# Mutating a nanobody against a YlxR domain-containing protein

The starting design was a 123-residue nanobody (VHH) modelled against a YlxR domain-containing protein. All structures were computed rather than measured, as was every judgment of whether a mutation strengthened, weakened or preserved binding.

Target sequence: MDPVRTCIGCRSRAPRSSLLRVVAQQSRVLADTSAVLPGRGAWLHPTLECLRLAQRRRAFGRALRVTGELDTSDLENRLNG

Starting nanobody: QVQLQESGGGLVQAGGSLRLSCAASGRTSSLLYMGWFRQAPGKEREFVTAIWLNIDLANYADSVKGRFTISRDNAKNTAYLQMNSLKPEDTAVYYCAGSDSPHSLSEEGMKYWGQGTQVTVSS

Predicted starting complex, target first:
């Protein structure tokens, strides 16, 4: 059975294999498509809808344990495909 | 409002390769996710692989990892399944599926289904 994680945008549970891992580095949120980058990660449906929900809820800072502003623009560009 | 049409199925010997295509038509801008399922005689339909269309994030059933590769060409609204090192147990009807739902990647979350294409792997 695939591990289950919660999307930090919509808060729905989903198999980990269907979610994008994200990490914070140097005040930026980075997409980790291979789930190999070091550090604390969080899981997100790779959609603009869930990105916007996570932004509005300030979920990136909370889930990634980072105080201060996080730049999500690189992640947004990746999801805007 | 999305129609999916598979092609590329056929008879192939064990160890061989085959490439399936799934062309999407209709209101394809709503598609977020496309994938492949398969059903062998007397068995339930099972997940094979799927890919998010906006980002190269794909997942695979354990039984096909390393042998099958999903890819996409968004300009042609087409997903491809490259099947290598085929085994007799890969024999099945292969169904293309697609979804416009951001929350579920399960069989139950797929809204659009193709009619299936037969793949037969002989020993």

Numbering runs sequentially along each chain, without an antibody numbering scheme.

The nanobody sat on the target through CDR2 and CDR3. In CDR2, W52 lay against target H45, P46 and T47 and hydrogen-bonded to the backbone of target S18. Binder N54 bonded to the backbone of target P46 and L79. Binder I55 and L57 both rested on target L20 and T33, with I55 also reaching target P46 and R78, while binder N59 bonded to target S17. In CDR3, the backbones of P102 and H103 bonded to target H45. Binder H103 also met target C10, and binder L105 leaned on target S18.

## 1. S to P at position 104

With S to P at position 104, predicted binding stayed put. Neither side chain at this CDR3 position made lasting contact with the target, and the loop apparently accommodated proline's rigid ring. The starting design was kept.

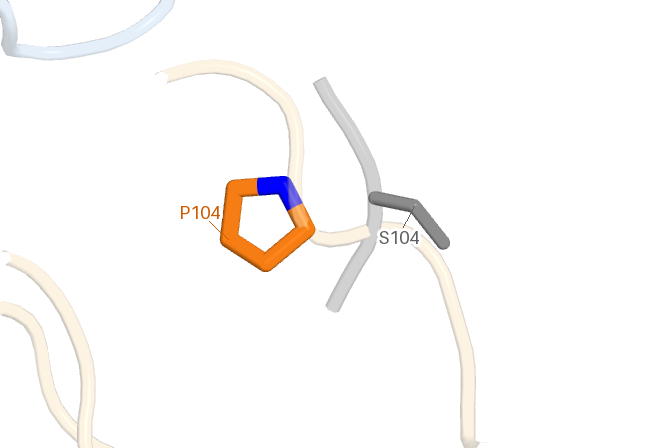
S to P at position 104, with the old side chain gray and the new one orange; target residues, blue in close-ups, are too distant to appear here. These views use one predicted model apiece and draw its polar contacts as dashes; the text counts only contacts that most of the models share.

## 2. W to L at position 52

Once W to L at position 52 was introduced, the binder was predicted to hold the target far more loosely. This CDR2 tryptophan had covered target H45, P46 and T47 and bonded to the target's S18 backbone. Leucine offers neither the broad ring nor a hydrogen-bond donor on its side chain, which may explain why no reliable pose emerged. W52 stayed.

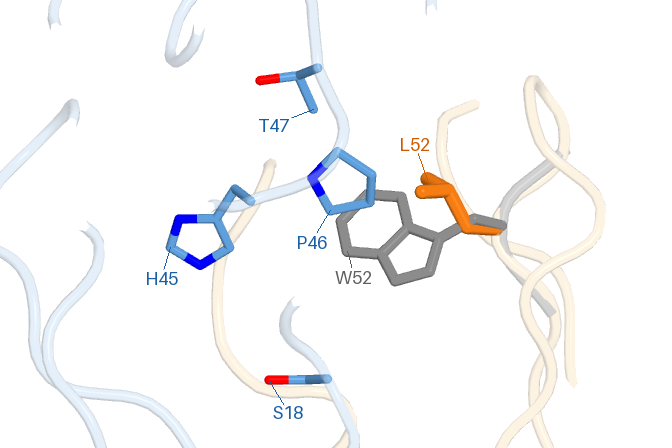
W to L at position 52, overlaid on the earlier pose beside target S18, H45, P46 and T47.

## 3. L to P at position 57

The variant with L to P at position 57 was expected to bind much less avidly than the best design so far. The CDR2 leucine had rested on target L20 and T33, whereas the variant could not be placed with confidence. Proline probably shortened that hydrophobic reach and may have distorted the backbone. It was dropped.

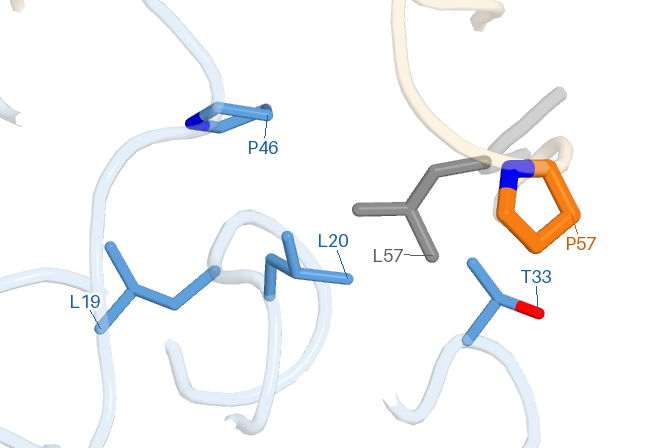
L to P at position 57, overlaid on the earlier pose near target L19, L20, T33 and P46.

## 4. G to S at position 109

The computed effect of G to S at position 109 on affinity was beneficial. Neither residue engaged the target steadily, so direct contacts do not explain the gain. Serine is less flexible than glycine and may have steadied CDR3. This variant became the best design so far.

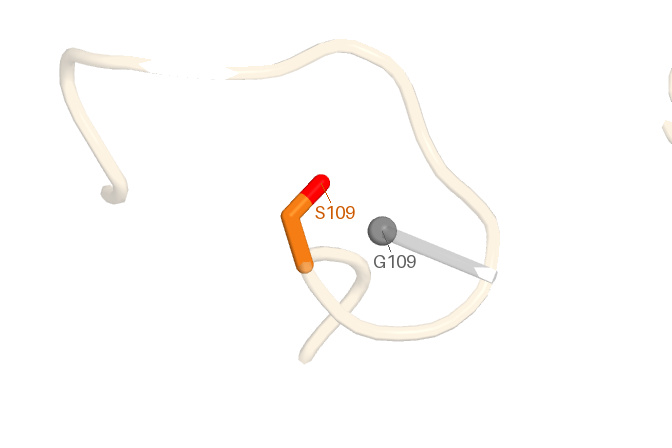
G to S at position 109, with no target residue near enough to draw.

## 5. P to A at position 102

Carrying P to A at position 102, the binder was impaired in predicted binding. In the best design so far, this CDR3 proline nestled against target T47 and E49, but alanine only grazed T47. Binder W52 also lost its bond to target S18, and binder H103 left target C10, suggesting that the disturbance spread. The variant was set aside.

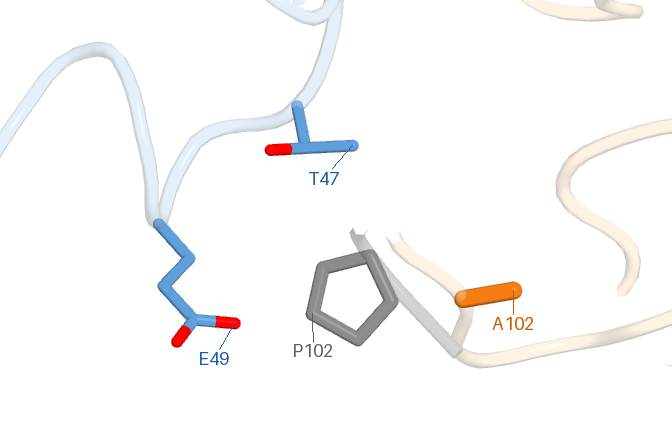
P to A at position 102, with target T47 and E49.

## 6. S to P at position 104

The S to P mutation at position 104, now alongside S109, compromised predicted affinity. Serine had brushed target H45, and proline brushed both H45 and S18. Binder H103 traded its backbone bond to target H45 for packing, while binder L105 moved from target S18 to A14. Proline's effect therefore seemed to depend on the rest of the loop. S104 was retained.

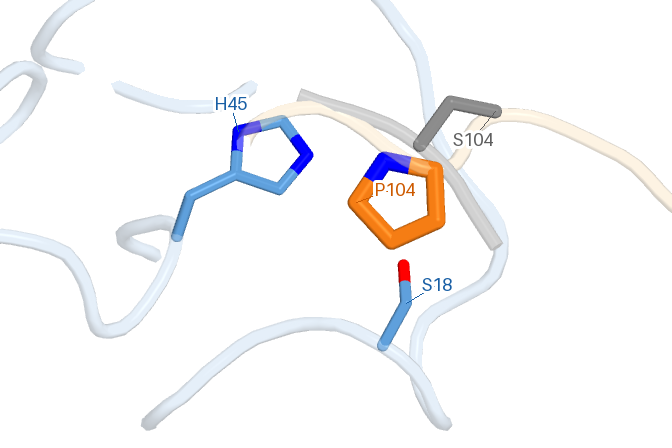
S to P at position 104, with target S18 and H45.

## 7. H to L at position 103

With H to L at position 103, predicted binding went down. The CDR3 histidine had touched target C10 and hydrogen-bonded to target E49 and, through its backbone, to H45. Leucine, whose side chain cannot bond to a carboxylate, only skimmed H45. Binder P102 and L105 gained backbone bonds to target H45 and S18 respectively, but P102 came away from target T47 and E49. H103 stayed.

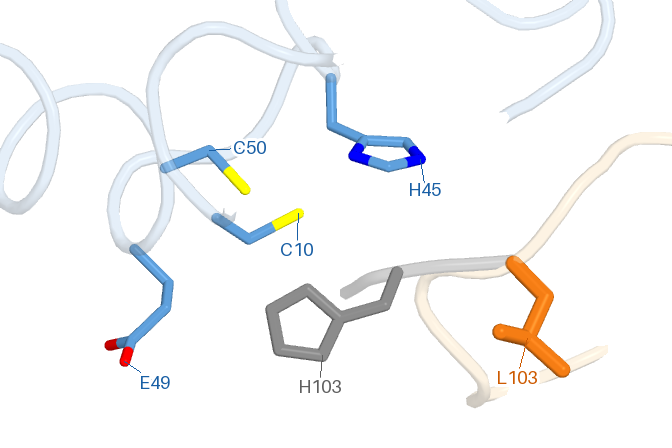
H to L at position 103, with target C10, H45, E49 and C50.

## 8. L to G at position 32

After L to G at position 32, the modelled binder held the target far more weakly. This CDR1 leucine had made only glancing contact with target T47, yet the variant had no dependable pose. So small a contact hardly explains the loss; leucine may instead have supported the binding loops. It was kept.

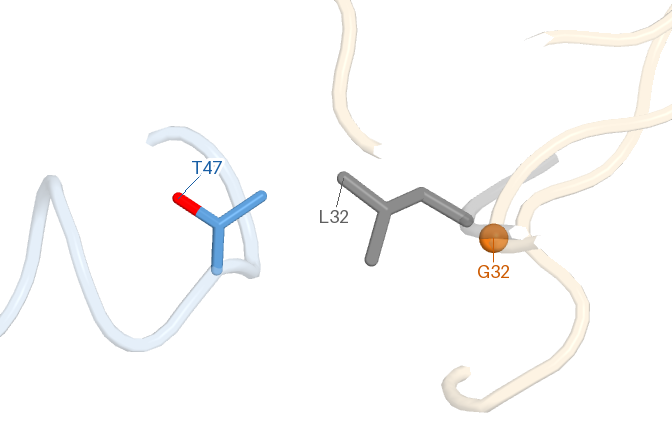
L to G at position 32, overlaid on the earlier pose beside target T47.

## 9. I to S at position 55

The variant with I to S at position 55 was predicted to bind much less avidly than the best design so far. The CDR2 isoleucine had fitted against target L20, T33, P46 and R78. Small, polar serine probably could not cover this largely nonpolar patch, and no convincing pose was found. I55 remained.

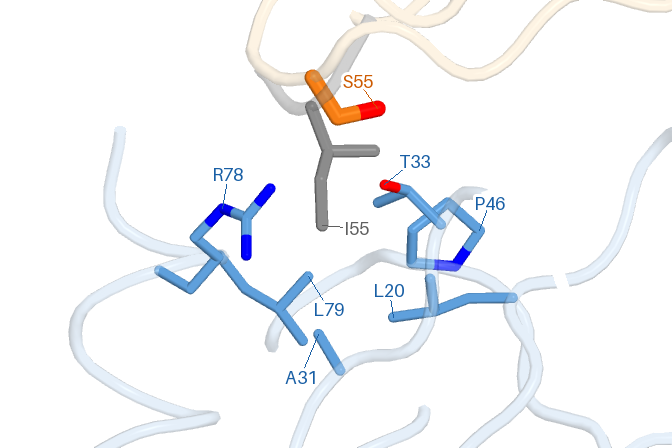
I to S at position 55, overlaid on the earlier pose near target L20, T33, P46 and R78.

## 10. P to A at position 102 and L to S at position 105

Together, P to A at position 102 and L to S at position 105 had a beneficial effect on predicted affinity. Alanine kept proline's packing against target T47 and E49 and added a backbone hydrogen bond to T47. Serine replaced leucine's packing against target S18 with a hydrogen bond, a natural match for that polar residue.

Since A102 alone had been unfavorable, S105 appeared to make the difference in this pairing, though it was never tested by itself. Both CDR3 mutations were carried forward.

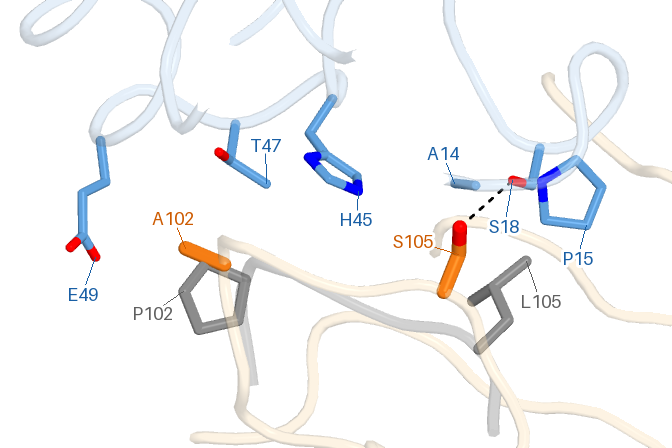
P to A at position 102 and L to S at position 105, with target A14, P15, S18, H45, T47 and E49.

## 11. N to S at position 59

Carrying N to S at position 59, the binder was improved in predicted binding. By this stage the CDR2 asparagine merely rested against target S17. Serine kept that contact and hydrogen-bonded to both the side chain and backbone of S17, perhaps because its shorter reach placed a hydroxyl at the right distance. This became the best design so far.

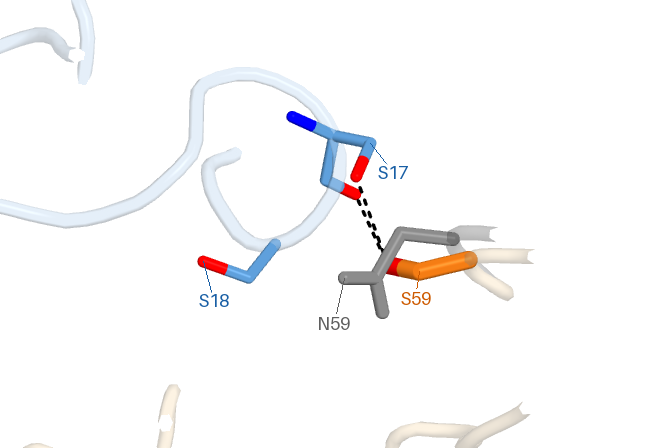
N to S at position 59, with target S17 and S18.

## 12. I to E at position 55

The I to E mutation at position 55 severely compromised predicted affinity. Isoleucine had been lying against target L20, T33 and P46, and the glutamate variant found no trustworthy pose. Burying a charge there would be costly, even with target R78 nearby. Like the serine result, this suggested a need for hydrophobic bulk. I55 was kept.

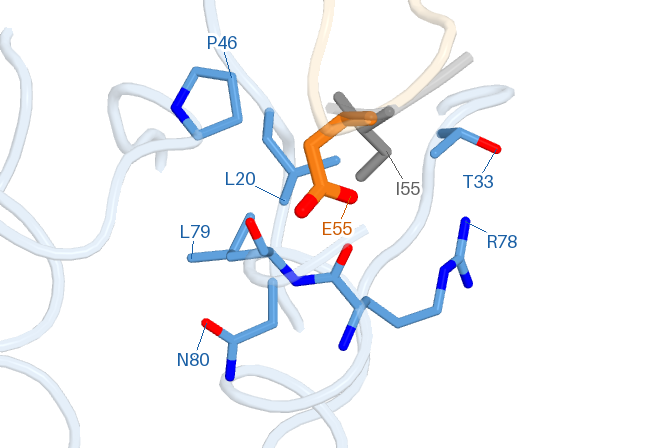
I to E at position 55, overlaid on the earlier pose near target L20, T33, P46 and R78.

## 13. S to V at position 105

With S to V at position 105, predicted binding fell steeply. The serine now only lightly touched target A14, P15, S18 and H45; valine retained just a faint contact with S18. Binder S59 also lost its hydrogen bonds to target S17. Leucine had been workable here earlier, so valine's branching next to the backbone may have mattered along with the missing hydroxyl. S105 stayed.

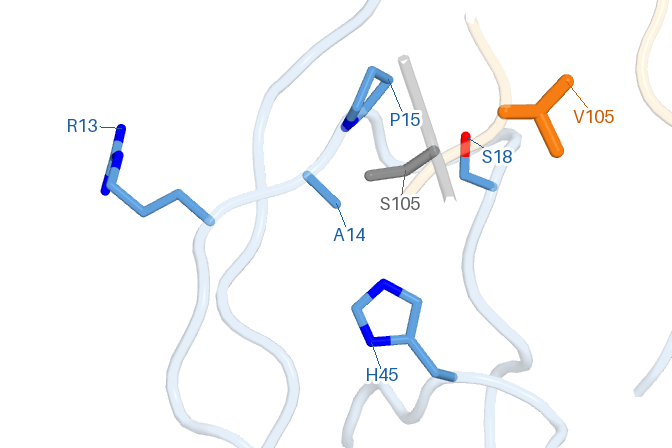
S to V at position 105, with target A14, P15, S18 and H45.

## 14. L to R at position 32 and L to M at position 57

Once L to R at position 32 and L to M at position 57 were combined, the binder was expected to bind far more loosely. Binder L32 had grazed target T47, and binder L57 now lay against target L19 and L20. The variant yielded no credible pose. Either the new charge in CDR1 or the more flexible methionine in CDR2 could have been responsible. Neither was kept.

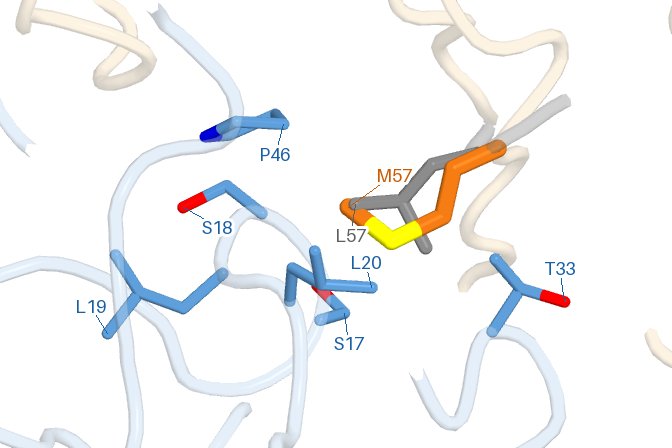
L to M at position 57, with target S17, S18, L19, L20, T33 and P46.

## 15. L to H at position 57

The variant with L to H at position 57 was predicted to bind much less avidly than the best design so far. Histidine kept contact with target L19 and bonded to the backbone of target S17 and L19, but gave up target L20. Binder S59 lost its bonds to target S17, and binder I55 left target T33. The new polar contacts apparently displaced more useful ones, and L57 was retained.

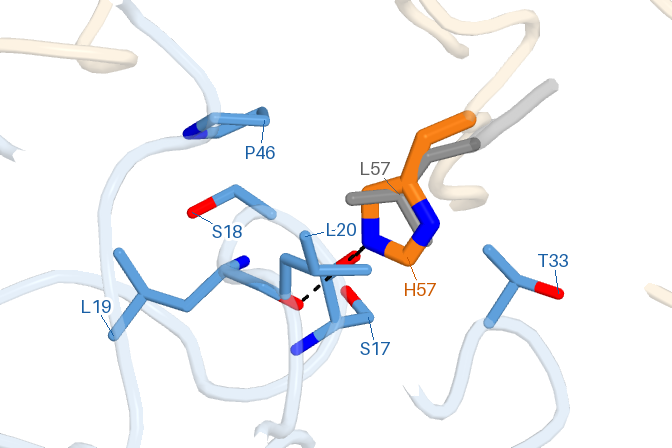
L to H at position 57, with target S17, L19, L20 and T33.

## 16. W to I at position 52

The expected effect of W to I at position 52 on affinity was strongly detrimental. Isoleucine touched target S18 and P46 but lacked tryptophan's backbone bond to S18 and its coverage of target H45 and T47. The pose shifted, with binder Y33 bonding to target S18 and binder F47 meeting target D2. Meanwhile binder N54 lost its bond to target L79, and binder I55 left target T33 and P46. As with leucine, hydrophobicity alone seemed insufficient, so W52 stayed.

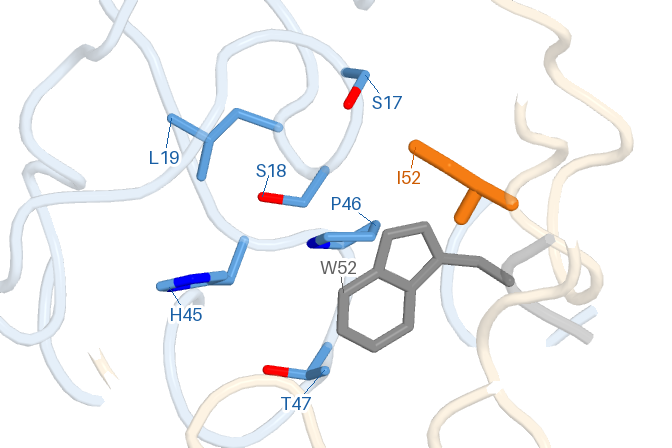
W to I at position 52, with target S18, H45, P46 and T47.

## 17. W to K at position 52 and L to T at position 57

Carrying W to K at position 52 and L to T at position 57, the binder was greatly impaired in predicted binding. Tryptophan's contacts with target S18, H45, P46 and T47 and leucine's with target L19 and L20 gave way to an uncertain pose. Both mutations reduced nonpolar surface in CDR2, but their effects could not be separated. Both were discarded.

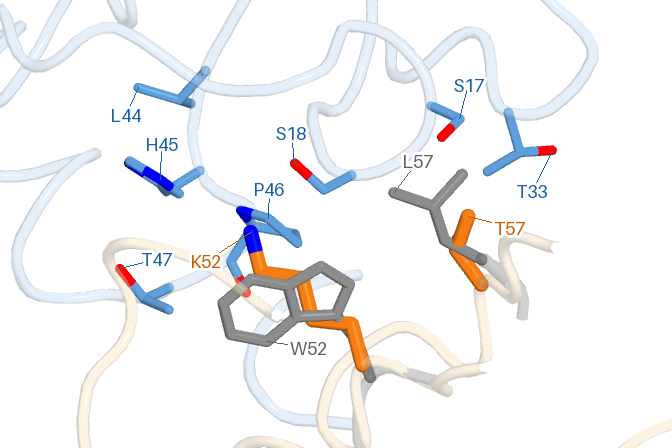
W to K at position 52 and L to T at position 57, overlaid on the earlier pose near target S18, T33, H45, P46 and T47.

## The resulting design

The best design overall came from variant 11 and carried S59, A102, S105 and S109. It was predicted to bind far better than the start, although its modelled interface was only moderately confident. In that model, framework D62 also hydrogen-bonded to the backbone of target M1.

Final nanobody: QVQLQESGGGLVQAGGSLRLSCAASGRTSSLLYMGWFRQAPGKEREFVTAIWLNIDLASYADSVKGRFTISRDNAKNTAYLQMNSLKPEDTAVYYCAGSDSAHSSSEESMKYWGQGTQVTVSS

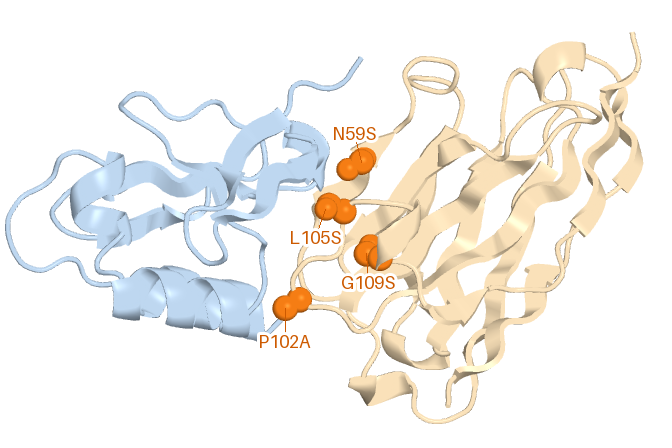
The final complex, with the target pale blue, the binder pale orange and the side chains that differ from the start shown as orange spheres.

## What this target wants from a binder

The predictions favored a hydrophobic CDR2 core. They preferred tryptophan at 52, covering target H45 to T47 while bonding to the target's S18 backbone, and isoleucine at 55 and leucine at 57 against the patch around target L19, L20, T33 and P46. Polar contacts flanked this core: serine at 59 bonded to target S17, and binder N54, never varied, bonded to the backbone of target P46 and L79.

In CDR3, they favored histidine at 103 facing target C10 and E49, alanine at 102 when paired with serine at 105, and serine at 109, away from the target.

The predictions argued against aliphatic substitutes for W52, polar or charged residues at 55, proline or histidine at 57, leucine at 103 and valine at 105. Glycine at 32, and proline at 104 once S109 was present, also fared poorly, so even positions with little target contact called for care.